Biochemist: The target is a bacterial HEPN domain-containing protein: MSQTEIRALLEKAKASLAAAQTLLREGYDDFAASRGYYAMFYVAEALLLALGHSYSKHAAVIAAFGREYAKTGVLDPKFHRLLLDAYRIRNVGDYEIGTPVPKEKAEDICHWAAEFIQAAETYLSKKSSSE

The starting binder is this nanobody, numbered sequentially along its chain: QVQLVESGGGLVQAGGSLRLSCTASGYLKNPGMLAWYRQAPGKERELVAAIDMEGEPVYADSVKGRFTISRDNTKNTVSLQMDSLKPEDTAVYYCNAVTTYDGSFKGRSFWGQGTQVTVSS

This is the structural model for those sequences.
Amino acid sequence: MSQTEIRALLEKAKASLAAAQTLLREGYDDFAASRGYYAMFYVAEALLLALGHSYSKHAAVIAAFGREYAKTGVLDPKFHRLLLDAYRIRNVGDYEIGTPVPKEKAEDICHWAAEFIQAAETYLSKKSSSE
Amino acid sequence: QVQLVESGGGLVQAGGSLRLSCTASGYLKNPGMLAWYRQAPGKERELVAAIDMEGEPVYADSVKGRFTISRDNTKNTVSLQMDSLKPEDTAVYYCNAVTTYDGSFKGRSFWGQGTQVTVSS
Repeated sequence: MSQTEIRALLEKAKASLAAAQTLLREGYDDFAASRGYYAMFYVAEALLLALGHSYSKHAAVIAAFGREYAKTGVLDPKFHRLLLDAYRIRNVGDYEIGTPVPKEKAEDICHWAAEFIQAAETYLSKKSSSE
Repeated sequence: QVQLVESGGGLVQAGGSLRLSCTASGYLKNPGMLAWYRQAPGKERELVAAIDMEGEPVYADSVKGRFTISRDNTKNTVSLQMDSLKPEDTAVYYCNAVTTYDGSFKGRSFWGQGTQVTVSS
């Protein structure tokens, strides 16, 4: 079963968020945004793995999460928008030297990640109970 | 108790190389970040390089192209290869790990005692 792998992905998400919050506190906003995005990405991977799906590309994970969880209303559709926003912000910071991620955007990503982790854990705990 | 132990510091001439290593002396659960910081006398500590669980590195602008961070997840070891060293790289270098505990997303930071790097002109 994939329960061990699902838990590992959620632990990766929490570890990435902890790193992001540390970096944000220390004023490393670009790095914080990157770690915050990965926290959200690992949540999306965990949720997709709960459906027996896995993908090798970031865009495929994001699209599949949108299709399976947001469009269906299983989770709040905002999480697909927020994940896509975080992905775009991370790409700007990674590829455009001299265009720093604003502090408020890095803060937003960390808040989005915390909320997304909580939503995913709530959903997955209910799914386990109904089995 | 987890302790981080640095090694590899020393005195080197400008243009030279050093390799720093840092190993955890206990169980370090799922570190989301391993990093090197440095602090020169009278200055604030600054991030030099960090690496995540997937091996994705980030570098301070001042060291890009000269320093390389790497990790070995099986040994909880992080290394910093420092090439083309300059006198302004002189500092105490600290190993850092950020982990979670008890399933929360609140992180806990562990620090080594530091290793001195001195680059003479």

Structural biologist: All the structures and binding effects we discuss are computed predictions, not measurements.

Biochemist: What does the first step, E56R/G103S, do to the binder?

Structural biologist: E56 in CDR2 only grazes target Y38, as G103 in CDR3 does target K14. The pair ranks higher and becomes the parent sequence. R56 lies against Y38 and hydrogen-bonds to target Y42, despite sitting near the like charge of target R35, while S103 holds no steady contact. Binder F105 loses target A114. Arginine's reach may help, but neither mutation is tested alone.

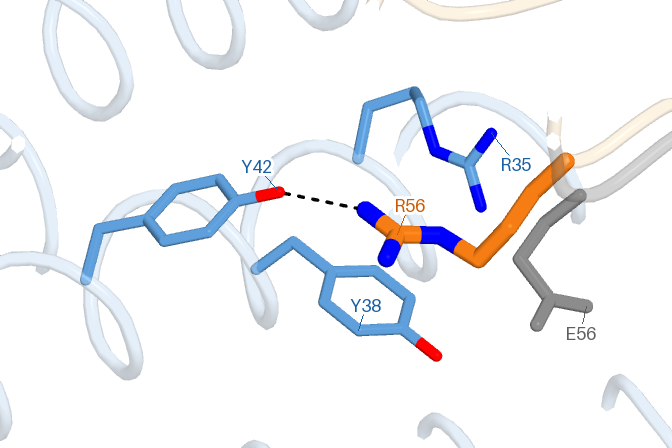
E56R beside target R35, Y38 and Y42, with the old side chain gray, the new one orange and target residues blue. Here and below, any dashes link polar atoms that lie close in one sampled model; a bond that most other predictions lack is treated as absent in the text.

Biochemist: What about M53R, also in CDR2?

Structural biologist: M53 rests on target K12 and A15. The variant ranks far lower, with no reliable binding arrangement predicted. A positive charge beside K12 may be a poor substitute for a greasy side chain.

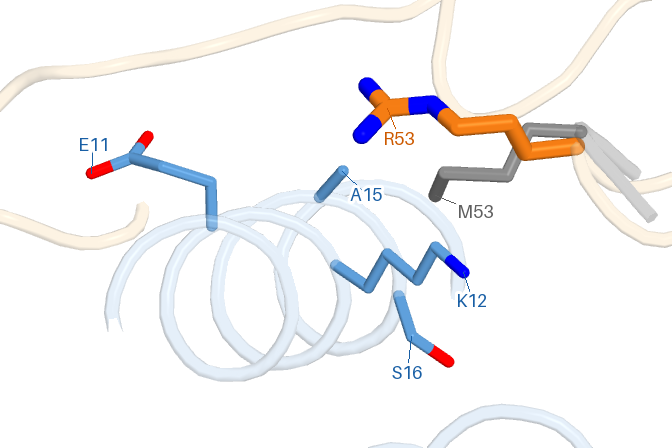
M53R with target E11, K12, A15 and S16.

Biochemist: And L34N in CDR1?

Structural biologist: L34 has no lasting contact with the target. The ranking is about the same, and the parent sequence stays. N34 makes no steady contact either, which may explain the indifference, although a few contacts shift elsewhere.

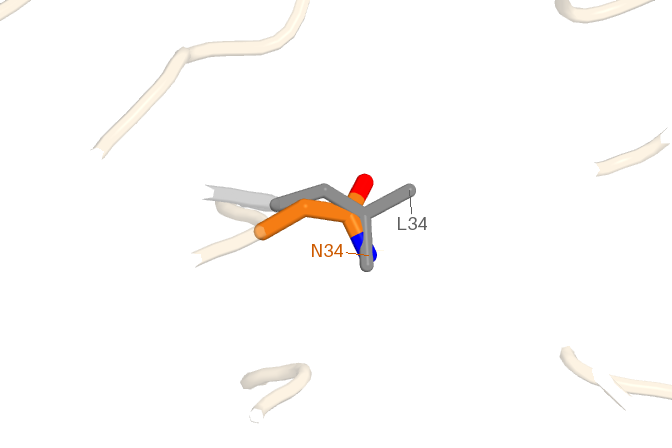
L34N, with no target residue near enough to draw.

Biochemist: How does D52G/E54R fare?

Structural biologist: Both CDR2 acids form salt bridges, D52 with target R35 and E54 with target K12. This design ranks far lower and cannot be placed with confidence. Losing both charge pairs is a plausible cause, but this step cannot divide the blame.

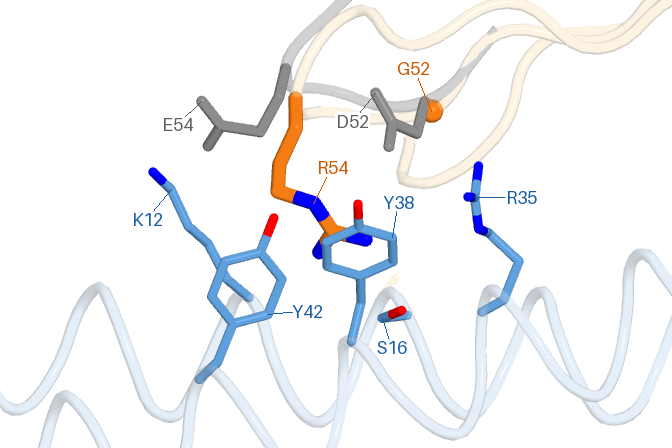
D52G/E54R laid onto the earlier design's pose, with target K12, S16, R35, Y38 and Y42.

Biochemist: Next is T99F in CDR3.

Structural biologist: T99 just brushes target A18. With phenylalanine the design ranks far lower and has no dependable pose. So faint a contact doesn't explain that; perhaps the ring disturbs the loop's shape.

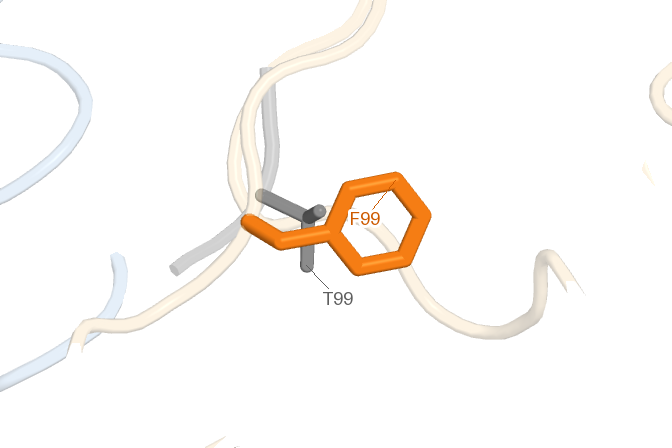
T99F, with no target residue within drawing range.

Biochemist: What happens next door, with V98F?

Structural biologist: Binder V98 sits against target A18, on a helix. The mutation ranks lower. F98 keeps A18 and reaches target Q21 and R25, while binder M53 loses target K12. The ring may shift the binder's seating, so touching more of the target need not help.

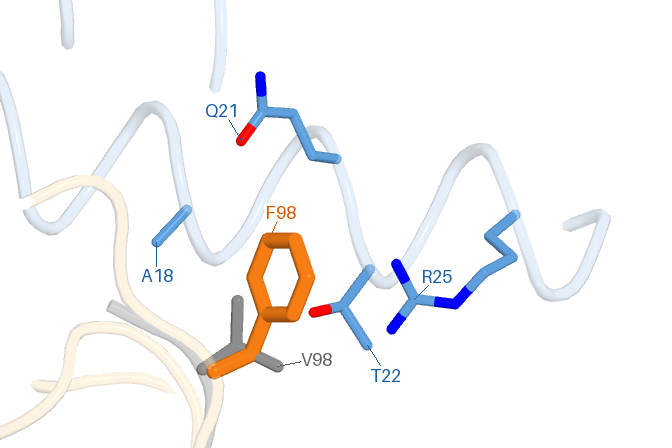
V98F, with the old binder laid onto the new pose, near target A18, Q21, T22 and R25.

Biochemist: And E54R on its own?

Structural biologist: Binder E54 is the partner of target K12. The single mutation ranks far lower, without a trustworthy pose. Reversing this charge is thus damaging even with binder D52 intact, probably because attraction to the lysine turns into repulsion.

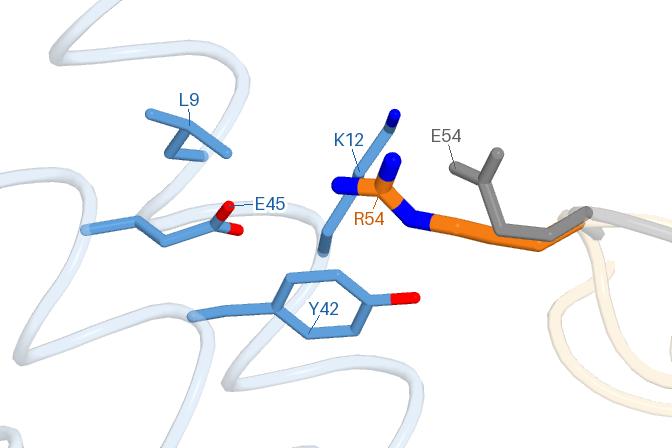
E54R laid onto the earlier design's pose, among target L9, K12, Y42 and E45.

Biochemist: What about D52G/T99N?

Structural biologist: Binder D52 pairs with target R35, and binder T99 skims target A18. Together the mutations rank far lower, and the prediction settles on no clear complex. The missing salt bridge could matter, but position 99 has already proved sensitive, so either could be responsible.

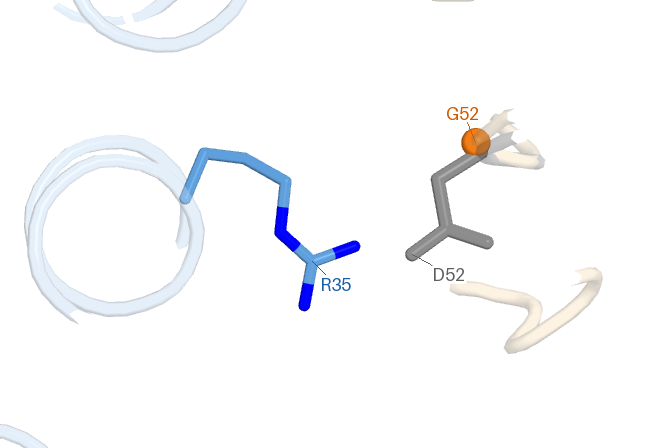
D52G laid onto the earlier design's pose, beside target R35.

Biochemist: How does the binder take E54Y?

Structural biologist: Again the starting point is glutamate's salt bridge with target K12. Tyrosine ranks lower, though by less than arginine. Y54 leans on target Y42, and binder R56 gains packing and a backbone hydrogen bond with target R35. Those contacts apparently cannot replace the acid.

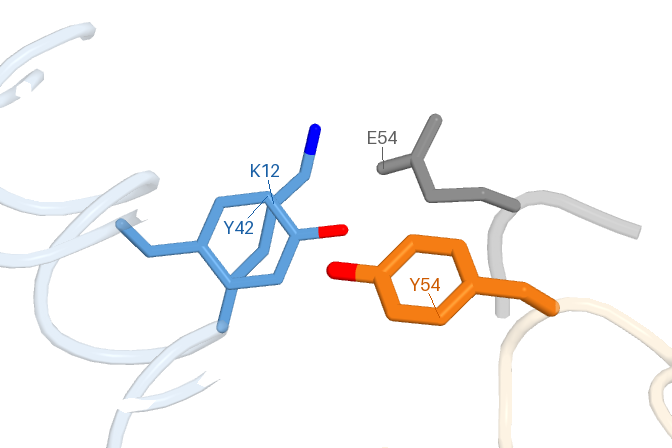
E54Y with target K12 and Y42.

Biochemist: Then comes G32R in CDR1.

Structural biologist: G32 makes only glancing contact with target A15. Arginine ranks far lower, leaving the binding mode uncertain. Glycine may let the loop approach the helix more closely than a long side chain allows.

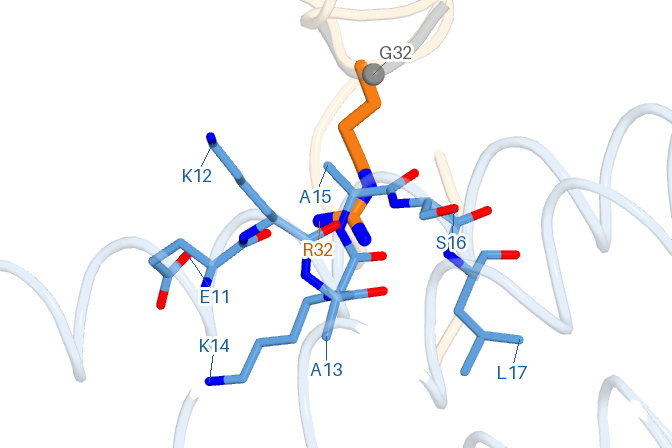
G32R laid onto the earlier design's pose, along target E11 through L17.

Biochemist: What does V98I do?

Structural biologist: It adds one carbon to the binder valine resting on target A18. The design ranks lower, although I98 touches both A18 and target T22. As with phenylalanine, the extra bulk seems unwelcome.

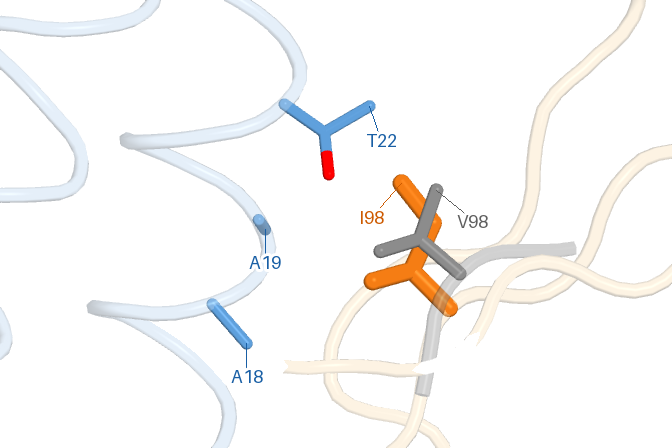
V98I beside target A18, A19 and T22.

Biochemist: And F105Y, further along CDR3?

Structural biologist: F105 lies across target K14, L17 and I117. The ranking is essentially unchanged, so phenylalanine stays. Y105 keeps those contacts and adds target A114, suggesting that the hydroxyl fits but offers little.

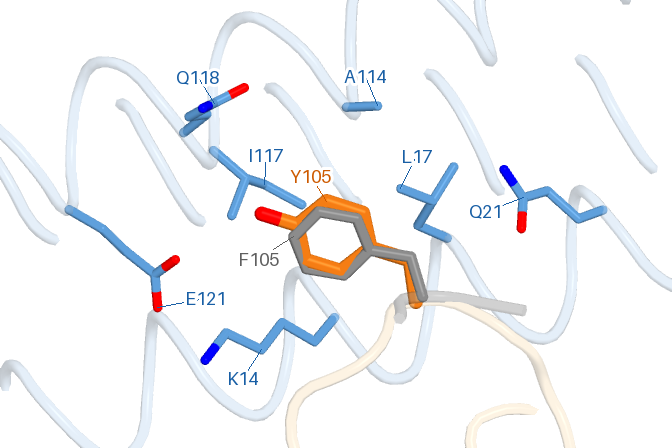
F105Y near target K14, L17, A114 and I117.

Biochemist: What about F105M?

Structural biologist: That replaces the same ring over target K14, L17 and I117. It ranks about level with the parent sequence and isn't carried forward. M105 covers the same patch as tyrosine, and binder S103 gains a backbone hydrogen bond with K14. The patch seems to accept a sizeable hydrophobic group, aromatic or not.

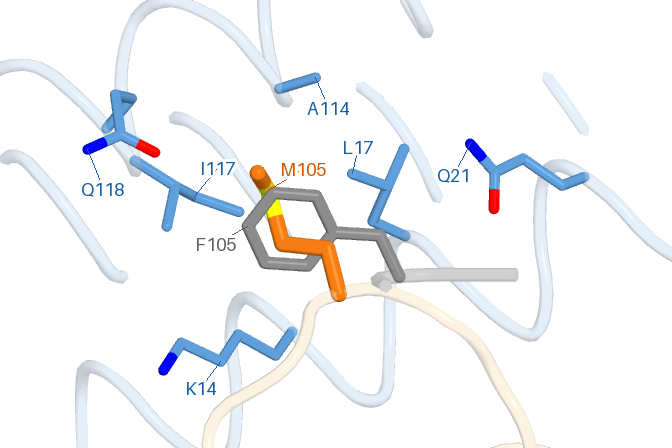
F105M near target K14, L17, A114 and I117.

Biochemist: How about V98W?

Structural biologist: In the parent sequence, that valine still nestles against target A18. Tryptophan ranks lower and yields no convincing pose. All the larger residues tried here do worse, which points to limited room against the helix.

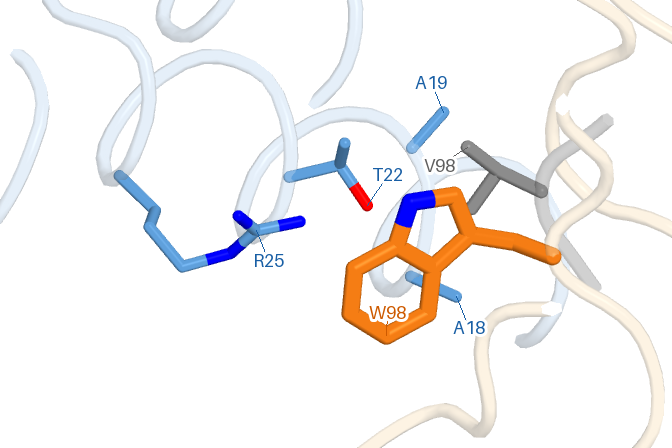
V98W with target A18, A19, T22 and R25.

Biochemist: What happens with S109E in CDR3?

Structural biologist: S109 makes no consistent contact with the target. Glutamate ranks far higher, and this becomes the parent sequence. E109 forms a salt bridge with target R25, and the binder's framework residue Y37 gains a hydrogen bond to that arginine. The longer, acidic side chain probably reaches a charge that serine cannot and holds it where Y37 can join in.

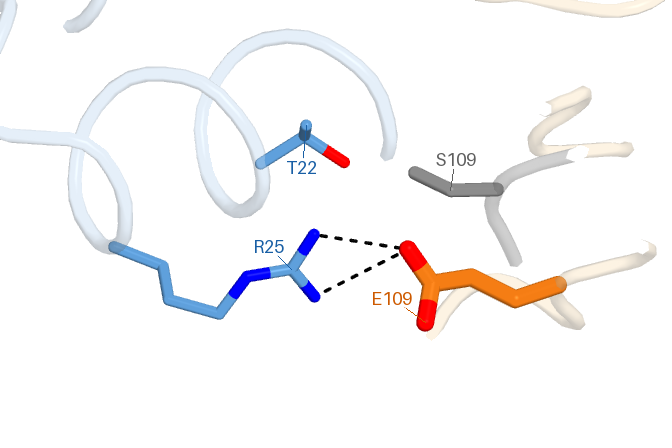
S109E beside target T22 and R25.

Biochemist: And M33L in CDR1?

Structural biologist: M33 is in contact with target A19 and L23. Leucine ranks higher and joins the parent sequence. L33 keeps both and adds target T22, which binder V98 now also touches, though binder V58 loses L23. A branched, less flexible hydrophobic side chain may fit this helix face more snugly.

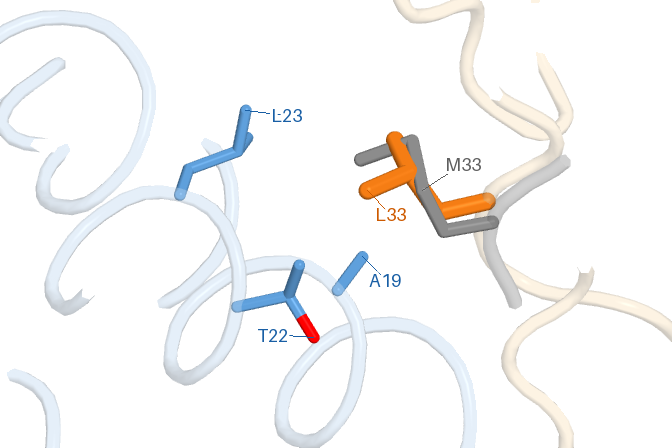
M33L against target A19, T22 and L23.

Biochemist: What about its neighbor, with G32V?

Structural biologist: Binder G32 now lightly touches target A15 and A19. The variant ranks far lower. V32 presses on A15, but binder M53 loses target S16 and binder V98 loses target A18. Taken with the arginine result, this suggests that a side chain here props the surfaces apart or strains a backbone shape suited to glycine.

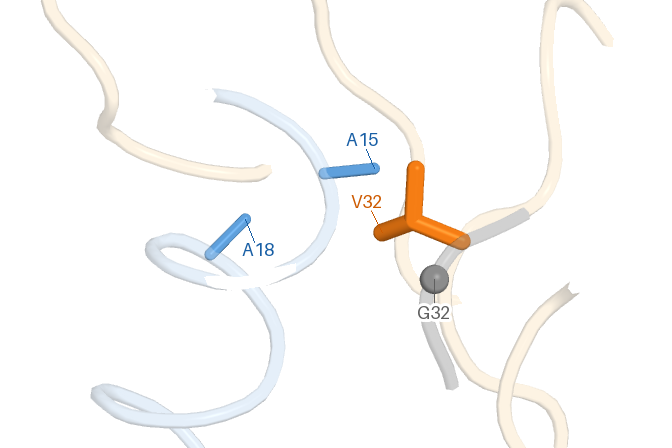
G32V with target A15 and A18.

Biochemist: How does M53R/E54L fare?

Structural biologist: In this parent sequence, M53 rests on target A15 and S16, and E54 hydrogen-bonds to target Y42. The pair ranks lower. R53 lies against target K12, and L54 hardly reaches Y42. Binder R56 gains contacts with target R35, while binder D52 stops packing against it. The lost hydrogen bond and the more positive loop may both cost something, but their effects can't be separated here.

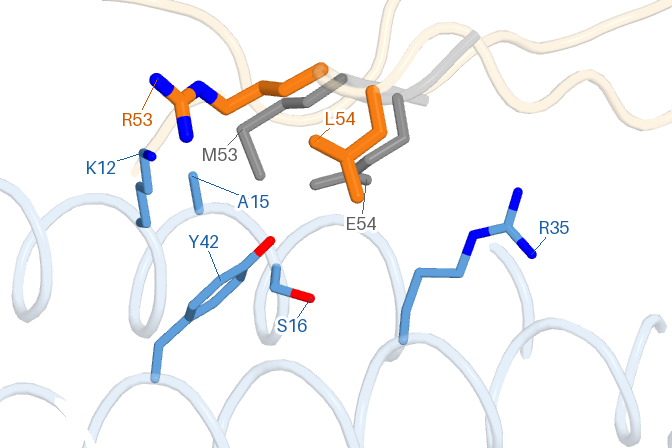
M53R/E54L with target K12, A15, S16, R35 and Y42.

Biochemist: Which design comes out best overall?

Structural biologist: The one carrying M33L/E56R/G103S/S109E. It ranks far higher than the start, and its interface is predicted with confidence. Its sequence is: QVQLVESGGGLVQAGGSLRLSCTASGYLKNPGLLAWYRQAPGKERELVAAIDMEGRPVYADSVKGRFTISRDNTKNTVSLQMDSLKPEDTAVYYCNAVTTYDSSFKGREFWGQGTQVTVSS

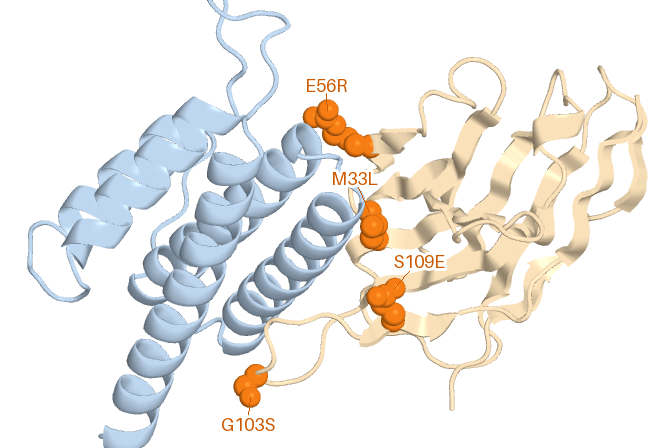
The final complex, with the target pale blue, the binder pale orange and side chains that differ from the start as orange spheres.

Biochemist: So what does this target want from a binder?

Structural biologist: The predictions favor close hydrophobic packing along the helix running from target K12 to E26, with acids around it. On the binder, that means leucine at 33 against target A19, T22 and L23, a compact valine at 98 against target A18 and T22, and methionine at 53 against target A15 and S16. Binder position 105 takes phenylalanine, tyrosine or methionine over target L17, A114 and I117. The binder's L47 and V58 cover the target's loop residue Y28, though neither is varied.

The clearest predicted gain comes from binder E109 pairing with target R25, supported by binder Y37. Binder E54, which meets target K12 or Y42 depending on the design, outranks both single replacements. Binder D52 pairs with target R35 and looks worth keeping, although it is never changed alone, just as binder R56 and S103 help only as a tested pair.

The predictions argue against replacing the binder's glycine at 32, enlarging 98, putting a ring at 99, or placing arginine at 53 or 54 near target K12.